Student: The target is a bacterial glycosyl-4,4'-diaponeurosporenoate acyltransferase. How does a nanobody fit a site where charged and hydrophobic side chains mingle across helices and a loop?

The target sequence is MFSPESLVKWYFTPKPFEKDGKVYEQLGIKHLEKLVVMIGTHFNSTHYFLKDFSISSLTHYEMNTRFFESTHLKGFGALVVAAVIVSPLTREGAAIAIAGAGMNLALVALQRYNRSRIYSIYDRKGLDH

The starting nanobody is QVKLQESGGGLVQPGGSLRLSCASSVPVDDIFAMGWYRQAPGKQRELVAGIQSFGAINYADSVKGRFTISRDDAKNTVFLQMNSLTTEDTAVYYCNALDSNPNGDPEYWGQGTQVTVSS

The predicted pose of the binder on its target:
């Protein structure tokens, strides 16, 4: 039986199809990341940025991607549930919930994109992960 | 392999400005992170400014408001505009890149360019 810790590690570890983040680039993830940074800069919000290029900073950044992914997974799930509940009442409300769910899913993909690129750096430096 | 070519260093009076350039042999928006480090005599190398592949920017506290990092994707070049320079900014400035592409050592350094702020 898999332990909870091994399931969490498996979930956050980039899958072979995600290697180097190429699949996400083909889907246009670079445009989403630029928008997210622009919005964060405009509102002076705290997004975790890479503080320097050290392995310690990469490790902190990678762990933050896990936190943000989990947050957006929760947002996705909540908005899917909201869309189901609201759909018999108003199509416009359901459409808004679906759009919000889609945005949260895109932000999940953004976190996985950044993590897959970090794992590529780890692999080339010969670091365990 | 990523190759980095720095230019723009020199001697400047306090309060003056310089613009450093770092030309990359590959598209700068494909490099995971690029930035500028500096090392003054007797001090450890420190990050001055960094820019991630999609425009996320970070500055050292000592240069915020005076220095601006920017990127020109068409020229494959990262710039550091340094305004209101003081003698404490005197250092060798190095361009640095973290490349997430699958080939070779992911960390690249330029040769460095001397910036001297002196009356």
């Amino acid at each position: 039986m898999f332990s909870p810790e091994s399931l969490v590690k498996w979930y956050f570890t980039p899958k072979p199809f995600e290697k180097d983040g190429k699949v996400y680039e083909q889907l246009g993830i670079k445009h989403l990341e630029k928008l997210v940074v622009m919005i964060g800069t405009h509102f002076n919000s705290t997004h975790y940025f890479l503080k320097d290029f050290s392995i310690s900073s990469l490790t902190h950044y990678e762990m933050n991607t896990r936190f943000f992914e989990s947050t957006h997974l929760k947002g996705f799930g909540a908005l899917v549930v909201a869309a189901v509940i609201v759909s018999p009442l108003t199509r416009e409300g359901a459409a808004i919930a679906i759009a919000g769910a889609g945005m949260n899913l895109a932000l999940v993909a953004l976190q996985r994109y950044n993590r897959s690129r970090i794992y590529s750096i780890y692999d080339r430096k010969g670091l365990d992960h | 392999q990523v190759k980095l070519q720095e230019s723009g260093g020199g001697l400047v009076q306090p309060g003056g400005s310089l613009r450093l350039s770092c030309a990359s042999s590959v598209p700068v928006d494909d490099i995971f992170a690029m930035g500028w480090y500096r090392q003054a005599p007797g001090k450890q190398r420190e990050l001055v400014a960094g820019i991630q592949s999609f425009g996320a920017i970070n500055y050292a506290d000592s240069v915020k408001g005076r220095f601006t990092i920017s990127r020109d994707d068409a020229k494959n070049t990262v710039f550091l505009q340094m305004n209101s320079l003081t003698t404490e900014d005197t250092a060798v400035y190095y361009c640095n890149a973290l490349d997430s592409n699958p080939n070779g050592d992911p960390e690249y350094w330029g040769q460095g360019t001397q910036v001297t702020v002196s009356s």

Tutor: Burying hydrophobic surface pays, but polar groups that lose their water need new partners. Initially, binder F32 and L98 cover hydrophobic residues, CDR2 follows the target loop, and CDR3 meets the helix bearing target R117 and R124. Numbering is sequential along each chain, not by an antibody scheme. All structures and outcomes here are computed, not measured.

Student: Would N58→K/G104→V disrupt binding?

Tutor: Yes, predicted binding weakens. Binder N58 hydrogen-bonds to the backbone of target K51, whereas lysine only rests against target F49. Binder V104 gains a backbone bond to target R124, apparently too little compensation. The starting design remains the running best.

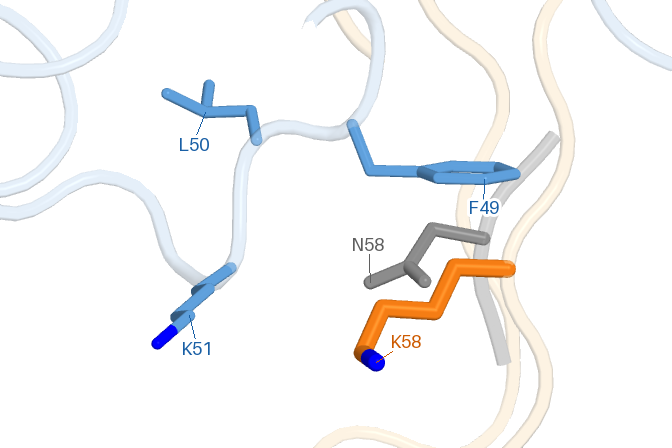
N58→K near target F49, L50 and K51, with the old side chain gray, the new one orange and target residues blue. In every panel, a dashed line is a polar contact in that particular model; a bond that most other predictions lack is treated as absent in the text.

Student: Is S53→D/D105→E better, worse, or the same as the running best?

Tutor: Better, by prediction, and both substitutions carry forward. At binder position 53, a hydrogen bond to target R117 becomes a salt bridge, although the aspartate sits near the like charge of target E33. Neither residue at binder position 105 makes steady contact, so the charge pairing is the likelier cause.

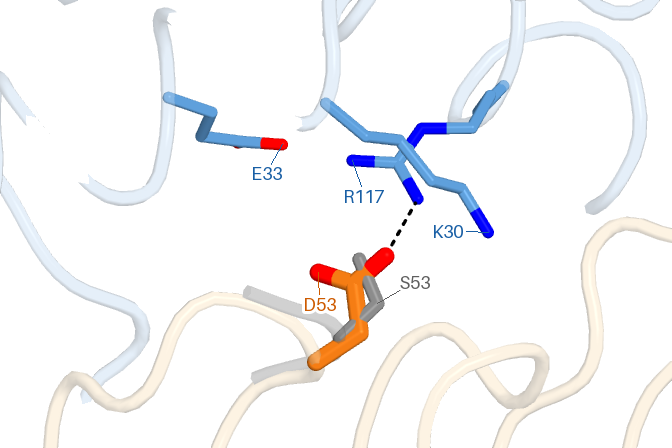
S53→D with target K30, E33 and R117.

Student: Is the D30→E/N58→T candidate a weaker or stronger partner?

Tutor: Apparently neither in the predictions, so it is not kept. Binder position 30 loses its salt bridge with target K30. Threonine at binder position 58 still touches target F49 but lacks the bond to target K51. Binder L98 gains contact with target I121, perhaps offsetting these losses.

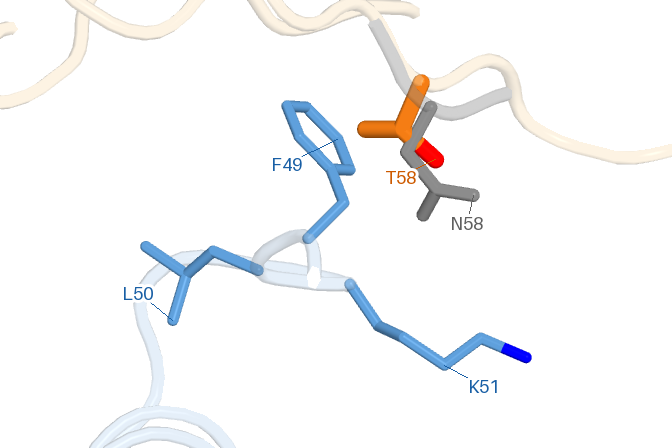
N58→T with target F49, L50 and K51.

Student: If D53→N/D99→E were made, would binding suffer?

Tutor: Yes, it is expected to. Binder N53 hydrogen-bonds to target E33 and N114 but cannot form the salt bridge with target R117. Binder E99 adds a backbone bond to target R124. This suggests that the negative charge is worth more than the neutral bonds replacing it.

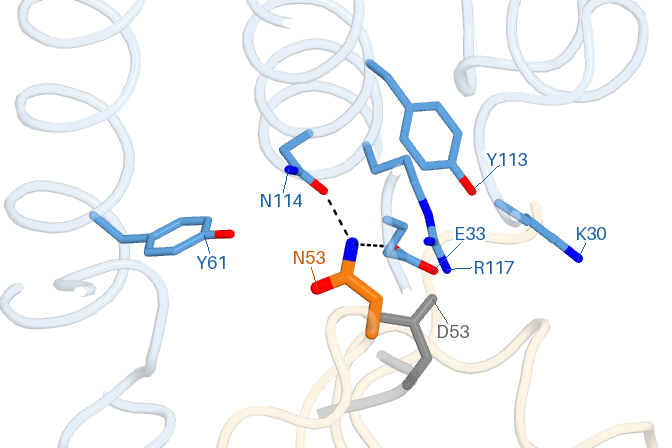
D53→N with target E33, N114 and R117 among the neighbors shown.

Student: Would L98→R/G104→L disrupt binding?

Tutor: Yes, severely, the predictions say. Binder L98 in CDR3 normally nestles against target F53 and L58, while the backbone of binder G104 bonds to target R124. This candidate cannot be placed reliably, so its contacts are unknown. Burying a charge among hydrophobic residues is one plausible cost.

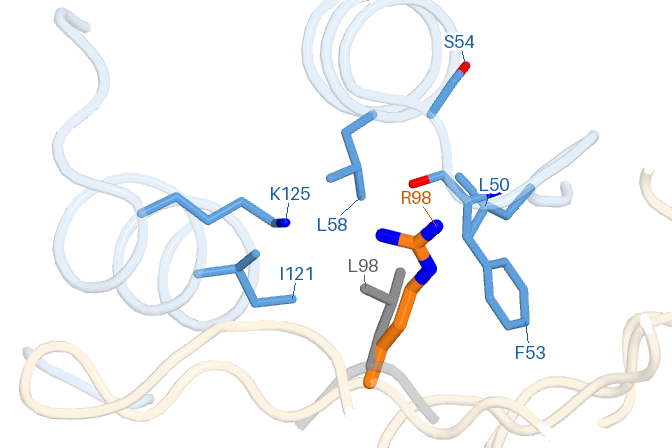
L98→R laid onto the earlier design's pose, near target F53, L58 and I121.

Student: How does N58→G/N96→L compare with the running best?

Tutor: Worse, as modelled. Glycine at binder position 58 gives up both the packing against target F49 and the bond to target K51. Binder position 96 touches target F53 as either residue, so the missing side chain seems the likelier problem.

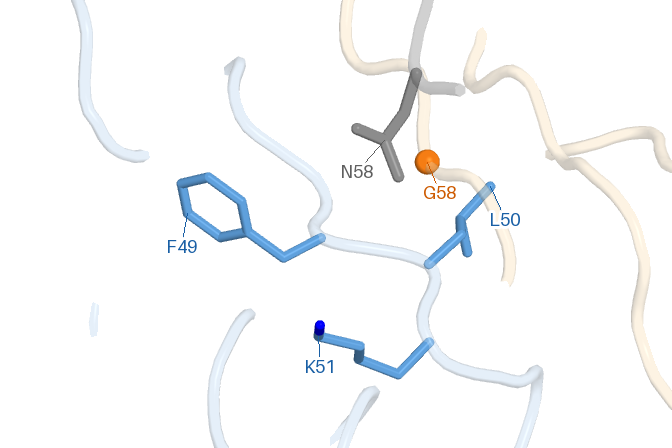
N58→G with target F49, L50 and K51.

Student: Does F54→N/I57→T make a weaker or stronger partner?

Tutor: Stronger, by prediction, and it becomes the running best. Binder N54 in CDR2 lies against target E33 and V37 as phenylalanine does, but its amide also hydrogen-bonds to that glutamate, which may explain the gain. Binder T57 only grazes target F49. Nearby, binder D53 gains a salt bridge with target K30, and binder Q52 bonds to the backbone of target Y48.

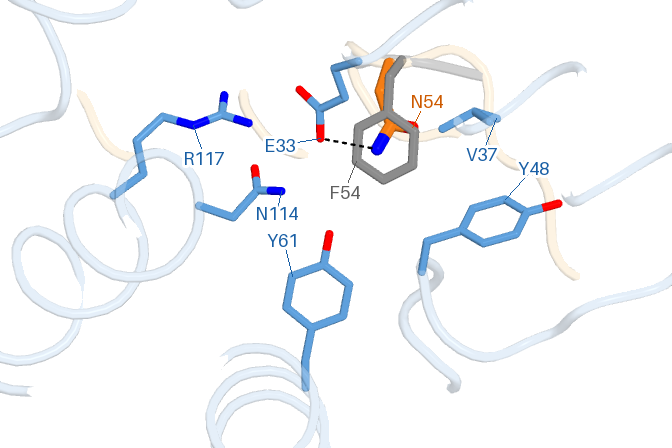
F54→N with target E33, V37 and Y48 among the neighbors shown.

Student: Would binding suffer with T57→L/N58→T?

Tutor: No, predicted binding improves, and both are kept. Binder L57 still only brushes target F49. Position 58 of the binder shifts its hydrogen bond from the backbone of target K51 to that of L50, and now packs against K51. Binder N54 also reaches the backbone of target Y48. Since N58→T brings no gain alongside D30→E, its value probably depends on its surroundings.

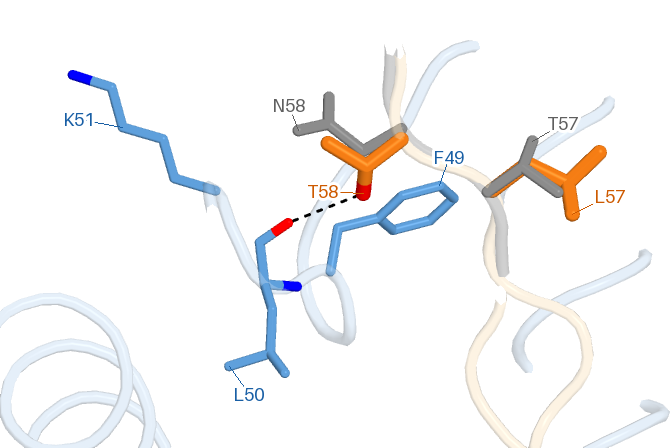
T57→L/N58→T with target F49, L50 and K51.

Student: Would N54→Y/L57→K disrupt binding?

Tutor: Yes, computed binding falls sharply. Binder Y54 trades the hydrogen bond to target E33 for one to target Y61, and binder K57 has no steady partner. Binder Q52 and T58 each lose a bond to the target loop's backbone, hinting that CDR2 fits less well as a whole.

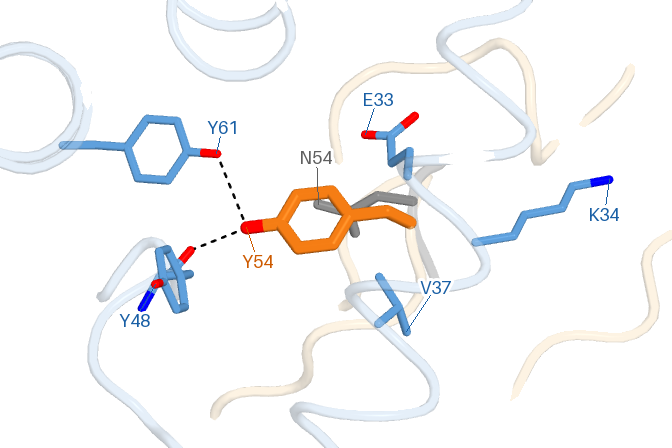
N54→Y with target E33, K34, V37, Y48 and Y61.

Student: Is G50→E/L98→M better, worse, or the same?

Tutor: Far worse, by prediction. Binder M98 keeps target F53 but leaves target L58 for I121 and K125. Binder E50 presses against target L50, and binder Q52 loses its hold on that leucine. Glutamate may crowd a space that glycine leaves open, though either substitution could be responsible.

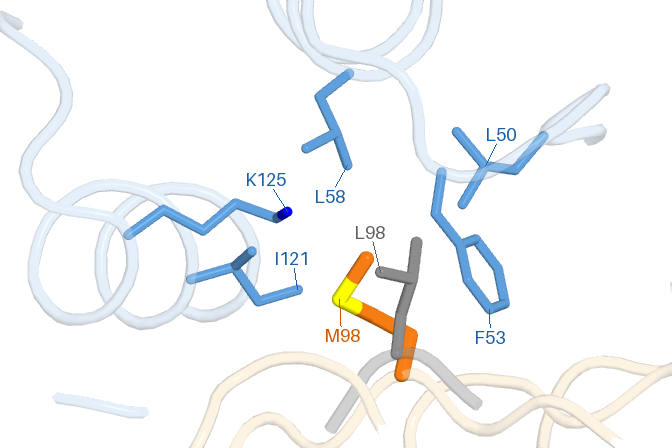
L98→M with target L50, F53, L58, I121 and K125.

Student: Is L98→Y/E105→M a weaker or stronger partner?

Tutor: Much weaker, it appears from the predictions. Binder Y98 touches target F53 and bonds to its backbone, but loses target L58. Binder position 105 keeps its backbone bond to target R124. The lost hydrophobic fit may matter, as may removing a negative charge beside a basic helix.

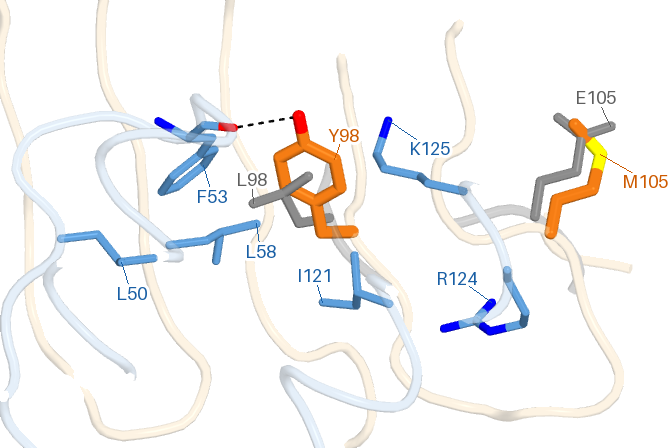
L98→Y/E105→M near target F53, L58 and R124.

Student: If F32→S/D53→E were made, would binding suffer?

Tutor: Yes, a large loss is predicted, with no trustworthy arrangement from which to read new contacts. Binder F32 in CDR1 covers target L50, R117, I118 and I121, more than serine could plausibly span. The longer glutamate might also misplace the charge that pairs with target K30 and R117.

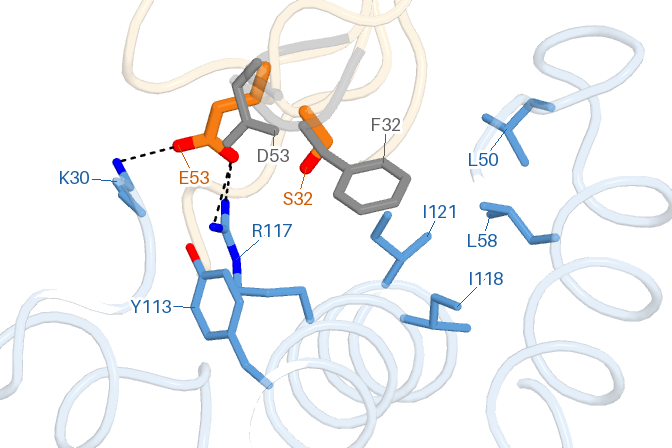
F32→S/D53→E near target K30, L50, R117, I118 and I121.

Student: Would L57→F/P102→A disrupt binding?

Tutor: Yes, modelled binding weakens. Binder position 102 exchanges proline's packing against target D20 for a backbone bond to target R124. Binder F57 hardly engages target F49 despite its size. Losing proline's rigidity might loosen CDR3, but the contacts do not settle the cause.

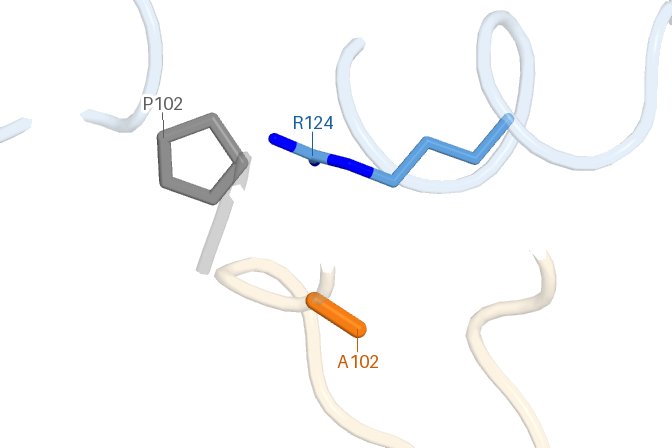
P102→A beside target R124, with the old binder laid onto the new pose.

Student: Where does G35→T/L98→F stand against the running best?

Tutor: Far below it in the predictions. Binder F98 contacts target F53 and I121 but not L58, and binder T35 only skims target F49. Binder A33 and Y37 both lose their grip on target F53, so the added bulk probably spoils that ring's seat.

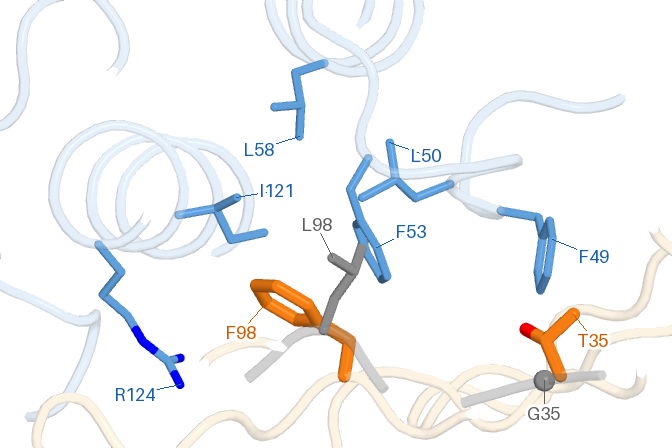
G35→T/L98→F near target F49, F53, L58 and I121.

Student: Is N54→M/L98→E a weaker or stronger partner?

Tutor: Far weaker, as computed, and its placement is too uncertain to describe. Methionine cannot reproduce the amide's hydrogen bonding to target E33, and glutamate would bring a charge against target F53 and L58. Either could account for the drop.

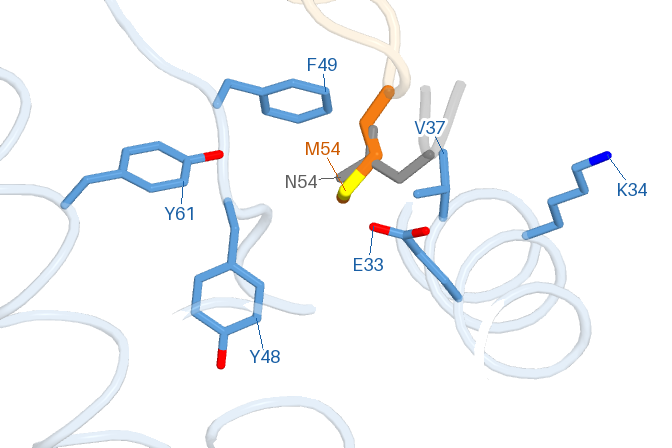
N54→M near target E33, V37 and Y48.

Student: Would binding suffer with D53→F/S100→F?

Tutor: Yes, heavily, by prediction. The ring at binder position 53 meets target E33, V37 and Y61, forfeiting both salt bridges. Binder F100 lies against target R117, I118 and I121 without the hydrogen bonds that S100 makes. The nanobody shifts, suggesting that bulk cannot replace these polar anchors.

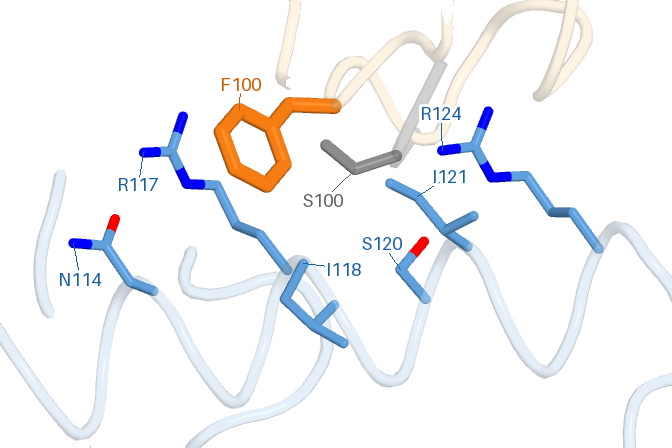
S100→F near target R117, I118, S120, I121 and R124.

Student: Which candidate is best overall?

Tutor: The one carrying S53→D/F54→N/I57→L/N58→T/D105→E. It is predicted to bind far better than the start, with a confidently modelled interface.

Its sequence is QVKLQESGGGLVQPGGSLRLSCASSVPVDDIFAMGWYRQAPGKQRELVAGIQDNGALTYADSVKGRFTISRDDAKNTVFLQMNSLTTEDTAVYYCNALDSNPNGEPEYWGQGTQVTVSS

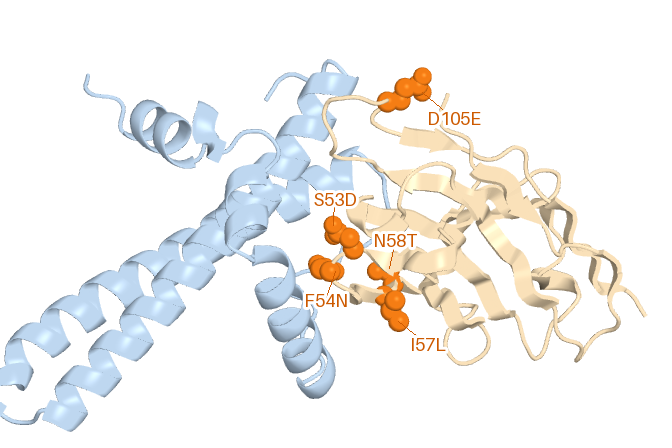
The final complex, with the target pale blue, the binder pale orange and side chains that differ from the start as orange spheres.

Student: What does this target want from a binder?

Tutor: The predictions favor a hydrophobic center with well-placed polar partners around it. Binder F32 covers target L50, I118 and I121, while binder A33, Y37, L47 and L98 cradle target F53. In CDR2, they favor aspartate at 53 for target K30 and R117, a small amide at 54 for target E33, and Q52 and T58, the latter alongside L57, for bonding to the target loop's backbone. In CDR3, binder S100 bonds to target R117, the backbone holds target R124, and binder E107 pairs with target K125.

They disfavor replacing binder L98, shrinking F32, removing the charge at 53, or adding bulk at 35, 50, 54 or 100. Because the substitutions come in pairs, each single-position preference remains an inference.